Client: What is the target, and where does the binder sit on it?

Consultant: It is a Parcubacteria protein annotated as containing a tetrapyrrole biosynthesis glutamyl-tRNA reductase dimerisation domain. The site is mostly helical, with hydrophobic side chains flanked by acidic ones. Every structure here, like every gain, loss or neutral effect, is a computed estimate rather than a measurement.

Client: The target sequence is: MPTQIEQDILKELGIDSLPPERQEEVLTAMTEAVLKRIILRLVETLADEKRTQLEEVGHSGDSAKISQFLADNIPNYEELVREEAVKFKKDMQIMVDGLLA

The starting nanobody, numbered sequentially like the target, is: QVQLQESGGGTVQPGGSLKLSCSAAPEISSSIKVMGWFRQAPGQEREFVAGIQLLFGLTYYADSVKGRFTISRDNAMNAVYLQMNSVKAEDTAVYYCAAQRRSGLFIRTSYIAYWGQGTQVTVSS

The predicted pose of the binder on its target:
Amino acid sequence: MPTQIEQDILKELGIDSLPPERQEEVLTAMTEAVLKRIILRLVETLADEKRTQLEEVGHSGDSAKISQFLADNIPNYEELVREEAVKFKKDMQIMVDGLLA
Amino acid sequence: QVQLQESGGGTVQPGGSLKLSCSAAPEISSSIKVMGWFRQAPGQEREFVAGIQLLFGLTYYADSVKGRFTISRDNAMNAVYLQMNSVKAEDTAVYYCAAQRRSGLFIRTSYIAYWGQGTQVTVSS
Repeated sequence: MPTQIEQDILKELGIDSLPPERQEEVLTAMTEAVLKRIILRLVETLADEKRTQLEEVGHSGDSAKISQFLADNIPNYEELVREEAVKFKKDMQIMVDGLLA
Repeated sequence: QVQLQESGGGTVQPGGSLKLSCSAAPEISSSIKVMGWFRQAPGQEREFVAGIQLLFGLTYYADSVKGRFTISRDNAMNAVYLQMNSVKAEDTAVYYCAAQRRSGLFIRTSYIAYWGQGTQVTVSS
């Protein structure tokens, strides 16, 4: 069963009446899209020589190592992440319309 | 063995504060993507309280605790905390830590791979 937050998002997007499998598909796609946009924002902030290092650390899959790398190289990265998530929220309806089309 | 361990529970007066901690065992900490807190009062179903996407620190809350509770994580990504402020009698419950390996922003009950054993929080005057 979706969490209360997920239920609220589904209602806001007008898709809470879709079959559960479709709701899951939309929520998953939204998550992947926002995470991708956050990663792109962070890569754009890094110096070129650090981008290869981020790719190497990222392949480890270890969230603590990735977070430490970001904190060391982008001291305010959590603020940048929050800003990008807010921007994505404004774009949510466009993304959902594209997925359902 | 114990993969998630809660601590910090106890008795607190209404309007008071309490901080809960949850530690993930080293063998699972690198695989966990989302963590959260749930709670269960006697005779009720377990309900979502707060969650955090570990890599980016994105947080979200149940409406009943928004503005009063804060979830956070340590830099090593092997522990999460729940700061409970302005507590009410309705916050009395066993609090459970939960962890999800599946990527996502939000914790989903069906995707939870690990549950803690729970820690009692009692709000009484």

How do they meet?

Consultant: The binder's CDR2 lies against target L35, I38, L42, I66 and V81. Its CDR3 reaches target I5, I9 and V34, and the acidic E6 and E24.

Client: The first trial on the binder is L55→F/Y60→R. What happens?

Consultant: Predicted binding is reduced, and no reliable pose emerges. In the parent, CDR2's L55 rests on target I66 and Y60 on target I5. Phenylalanine may be too bulky, or arginine may suit an isoleucine neighbour poorly, but the two cannot be separated. The starting design remains the parent.

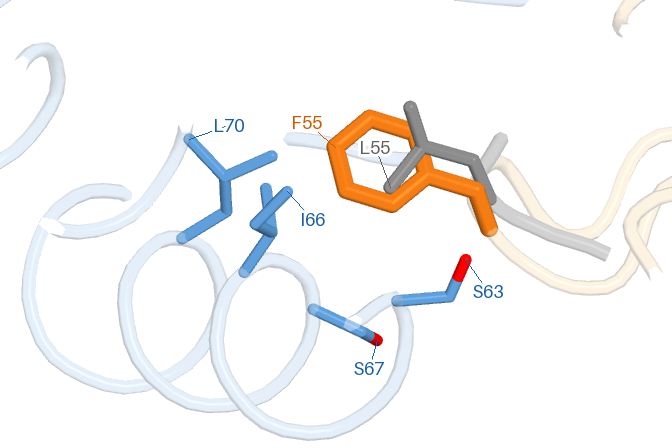
L55→F near target S63, I66, S67 and L70, with the old side chain gray, the new one orange and target residues blue. These views use one predicted model apiece and draw its polar contacts as dashes; the description keeps to bonds found in a majority of the models.

Client: What about G57→R in CDR2?

Consultant: That gives a predicted gain. Glycine has no lasting contact, whereas arginine hydrogen-bonds to target S67 and Q68 and lies against Y77 and E78. The backbone of binder L55 also gains hydrogen bonds to target S67 and Y77, although binder R73 loses its salt bridge to E78. A long, positive side chain seems to suit this polar, acidic edge. R57 is carried forward.

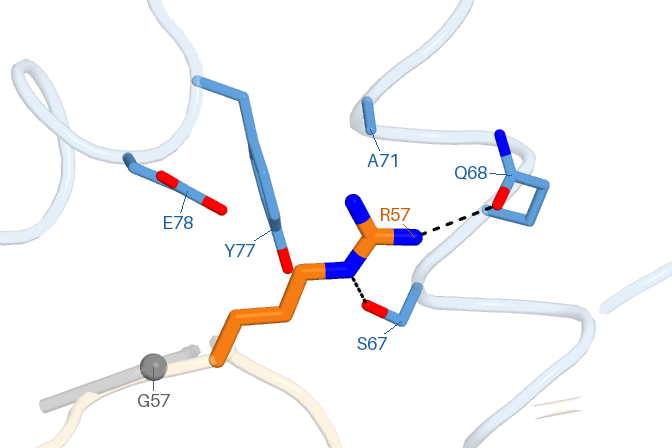
G57→R beside target S67, Q68, Y77 and E78.

Client: And Y60→V, also in CDR2?

Consultant: Predicted binding is essentially unchanged. Valine touches target I5 just as tyrosine does, so the aromatic ring appears dispensable. The parent keeps Y60.

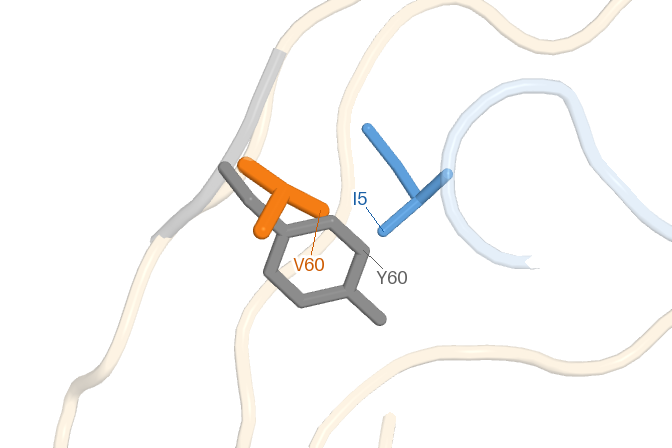
Y60→V next to target I5.

Client: How does K33→M/L55→V fare?

Consultant: It brings a large predicted gain. In CDR1, K33 only grazes target G61 and S63, while methionine settles against both. V55 keeps the contact with target I66 and adds S63, though its backbone bond to S67 goes. Elsewhere, binder D63 and R73 gain hydrogen bonds to target Q4 and S63. Shedding a charge and shortening a side chain may let the loops sit closer, but neither can be credited alone. Both enter the parent.

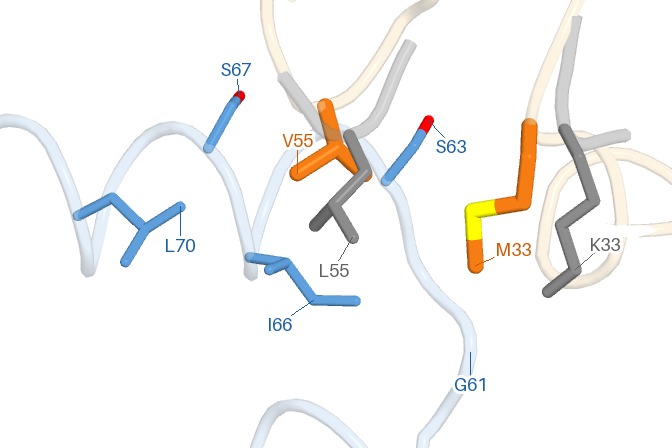
K33→M/L55→V with target G61, S63, I66 and S67.

Client: What does S30→H/R108→V do?

Consultant: It is expected to reduce affinity. CDR3's R108 forms salt bridges with target E6 and E24, hydrogen-bonds to T28 and leans on L27; valine retains only a touch on E6. In CDR1, S30 rests on target D62, which histidine merely brushes. Losing charge pairing is a plausible cause, though histidine may contribute. Neither is kept.

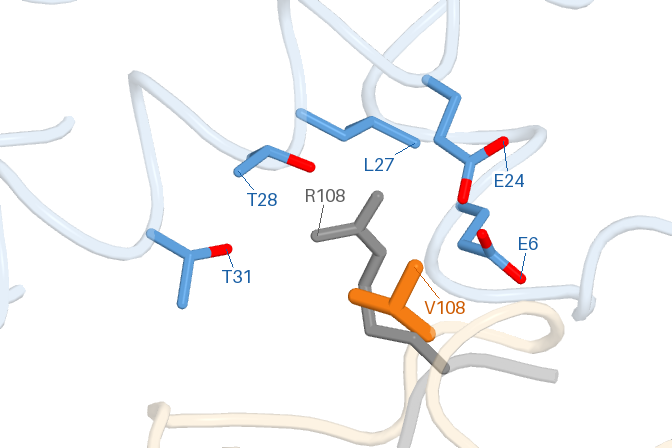
R108→V among target E6, E24, L27 and T28.

Client: And F106→I/R108→K in CDR3?

Consultant: This pair is inferior by the score. Lysine preserves the salt bridge to target E24 and the bond to T28, but loses the E6 bridge and the L27 contact. Isoleucine touches target T31 in place of phenylalanine's I5, E6, I9 and M30. Arginine's broad charged group may span the two glutamates better, although either substitution could be responsible. The parent stands.

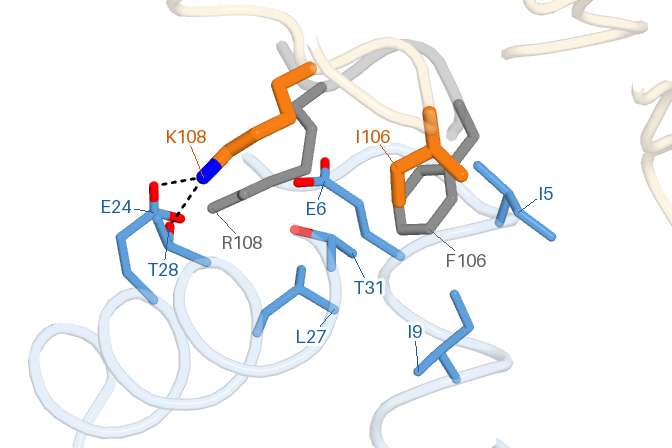
F106→I/R108→K near target I5, E6, I9, E24 and T31.

Client: What comes of S30→Y/F56→W?

Consultant: A predicted loss. CDR2's F56 sits on target L35, I38 and V81, and tryptophan extends that to L42 and L70. Y30 stays on target D62 and adds a backbone hydrogen bond with S63, while binder R73 loses its bond to that serine. The mostly richer contacts do not explain the result, and both substitutions are dropped.

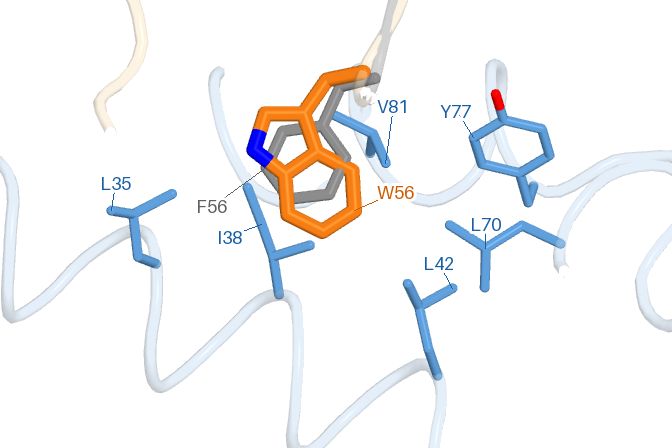
F56→W against target L35, I38, L42, L70 and V81.

Client: Does R102→N in CDR3 matter?

Consultant: It is predicted to be harmless, without being helpful. Neither side chain holds a persistent target contact in this parent, which fits the neutral result. R102 stays.

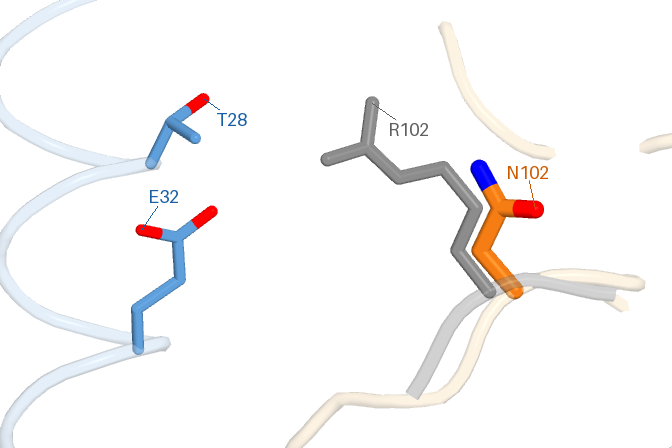
R102→N near target T28 and E32.

Client: How about F56→L/S110→G?

Consultant: Predicted binding is about the same. Leucine keeps target I38 and V81 but lets go of L35, and glycine gives up the hydrogen bond from CDR3's S110 to target E24. Binder F106 picks up target T31. Either the lost contacts matter little or the changes offset each other. The parent is unaltered.

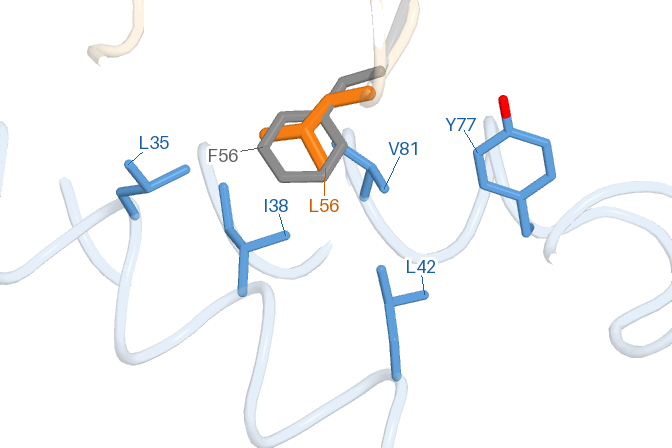
F56→L beside target L35, I38 and V81.

Client: And G104→P/T109→I, both in CDR3?

Consultant: Together they are predicted to be harmful. T109 lies against target M1 and hydrogen-bonds to its backbone; isoleucine, lacking a hydroxyl, keeps only the main-chain bond to E6. Proline presses on target T31, which glycine hardly reaches, and binder L105 loses target L35. The missing hydroxyl or a stiffer loop could account for it. Neither is adopted.

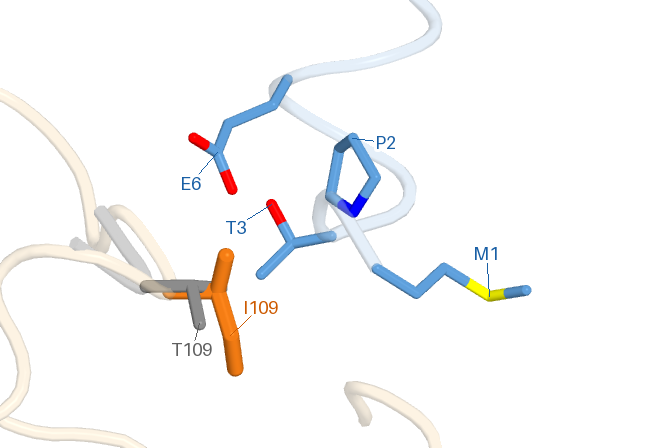
T109→I by target M1, P2, T3 and E6.

Client: What is the result for S103→L/L105→I?

Consultant: Predicted binding is improved. S103 only skims target L35, whereas leucine packs against it, and I105 keeps leucine's contacts with V34 and L35. Binder F56 regains target L42 and R57 bonds again to S67, while binder D63 and R73 lose side-chain hydrogen bonds. Fuller cover of the hydrophobic helix face is a reasonable explanation, though the credit belongs to the pair. Both CDR3 substitutions are carried forward.

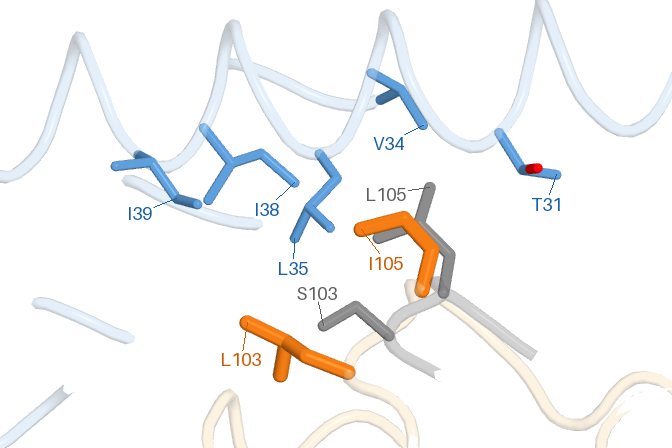
S103→L/L105→I along target V34, L35 and I38.

Client: What happens with R57→Y/L103→W?

Consultant: There is a large predicted loss. By now R57 hydrogen-bonds to target S67 and Y77 and forms a salt bridge with E78; tyrosine simply rests on E78. Tryptophan keeps target L35 and reaches I66, but binder R102 loses a salt bridge that it makes with target E32 in this parent. The vanished polar bonds probably matter, and tryptophan's bulk may too. The parent is retained.

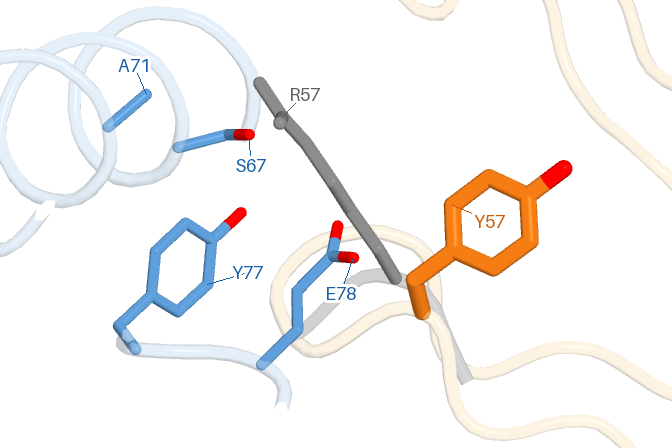
R57→Y with target S67, Y77 and E78.

Client: And I32→L/V55→D?

Consultant: That is expected to reduce affinity sharply, and the complex cannot be placed with confidence. In the parent, the backbone of CDR1's I32 bonds to target S63, while V55 nestles against S63 and I66. Burying aspartate's charge beside an isoleucine would be costly, although L32 is not cleared of blame. Both are discarded.

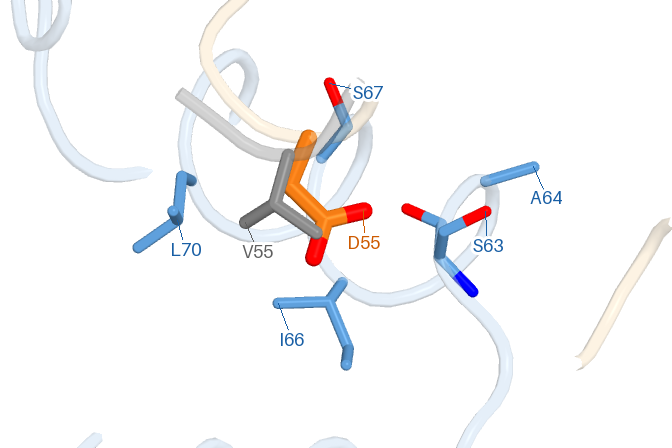
V55→D, laid onto the parent's pose, near target S63, I66 and S67.

Client: How does Y111→I in CDR3 do?

Consultant: It is inferior by the score. Tyrosine makes only glancing contact with target T28 and E32, and isoleucine has no stable contact. So small a difference hardly explains the result; the ring may help support the loop. Y111 stays.

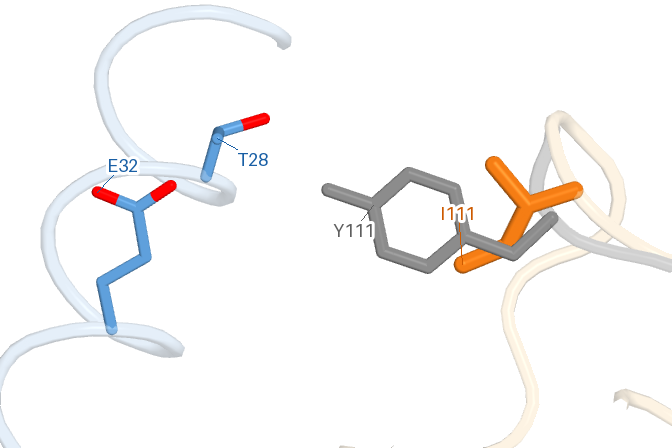
Y111→I near target T28 and E32.

Client: And S31→V in CDR1?

Consultant: The substitution is predicted to be harmful. Both side chains just brush target G61, so the contacts offer no explanation. The parent keeps serine.

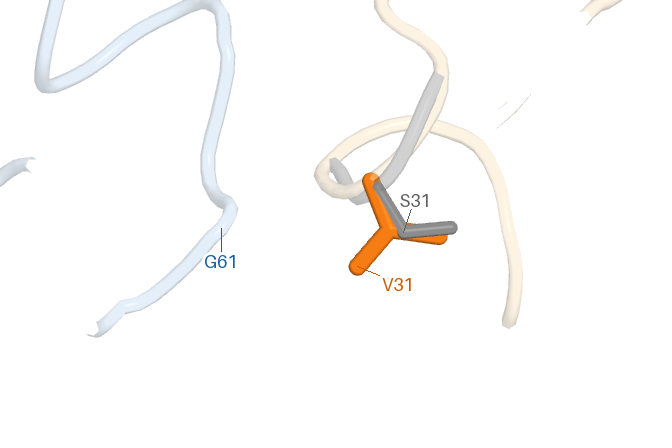
S31→V beside target G61.

Client: What about Q53→N/F106→V?

Consultant: The pair is expected to enhance affinity. Neither residue at CDR2 position 53 has a regular target contact, and valine gives up phenylalanine's contacts with target I5, E6, I9 and T31. Binder R108 now lies against T31, while F56 loses L42. The contacts do not readily explain the gain, though the loops may settle more easily. Both join the parent.

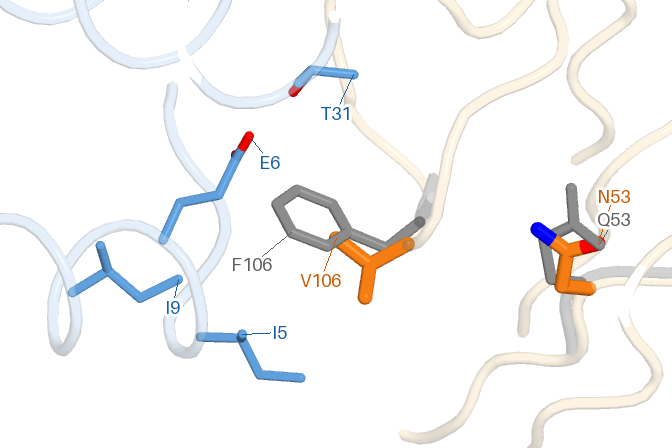
Q53→N/F106→V with target I5, E6, I9 and T31.

Client: What does G104→D give?

Consultant: A predicted loss. Aspartate hydrogen-bonds to target T31, which glycine scarcely touches, but binder R108 trades its packing there for a hydrogen bond and V55 loses a backbone bond to target S67. Since the proline-containing variant also falls behind, this position may need glycine's small size or flexibility. G104 stays.

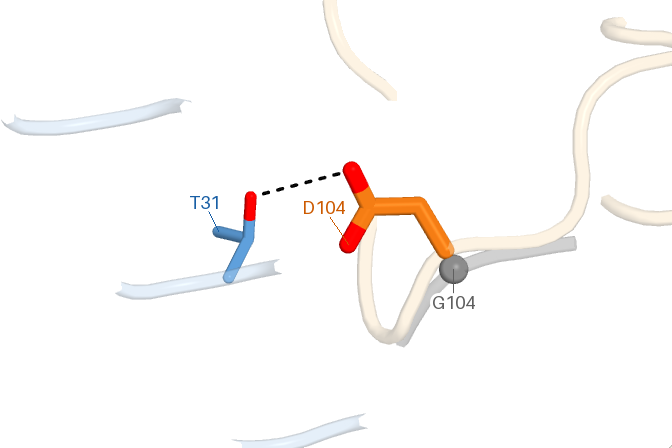
G104→D next to target T31.

Client: Which design is best overall?

Consultant: The one carrying K33→M/Q53→N/L55→V/G57→R/S103→L/L105→I/F106→V. It is far superior to the start by the score, and its interface is predicted with confidence.

Its sequence is: QVQLQESGGGTVQPGGSLKLSCSAAPEISSSIMVMGWFRQAPGQEREFVAGINLVFRLTYYADSVKGRFTISRDNAMNAVYLQMNSVKAEDTAVYYCAAQRRLGIVIRTSYIAYWGQGTQVTVSS

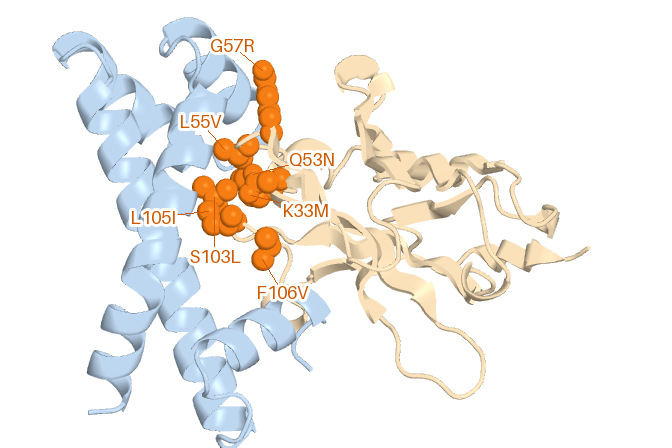
The final complex, with the target pale blue, the binder pale orange and side chains that differ from the start as orange spheres.

Client: So what does this target want from a binder?

Consultant: The predictions favor moderately sized hydrophobic side chains in the centre. Binder F56, L58, L103 and I105 cover target V34, L35, I38, L70 and V81, while M33 and V55 fit against S63 and I66, supported by backbone hydrogen bonds. Leucine appears tolerable at binder position 56, as does valine at 60.

At the acidic edges, they favor arginine: binder R57 by target S67, Y77 and E78, and R108 between target E6 and E24. R57 has the clearest support, since it yields a predicted gain alone. Binder T109 offers a hydroxyl to target M1.

They disfavor replacing either arginine, putting an aromatic or acidic residue at binder position 55, or placing tryptophan at 56 or 103, though all of that evidence comes from paired substitutions. Single substitutions argue for keeping binder S31, G104 and Y111 despite their faint contacts. Extra contacts alone do not ensure better predicted binding.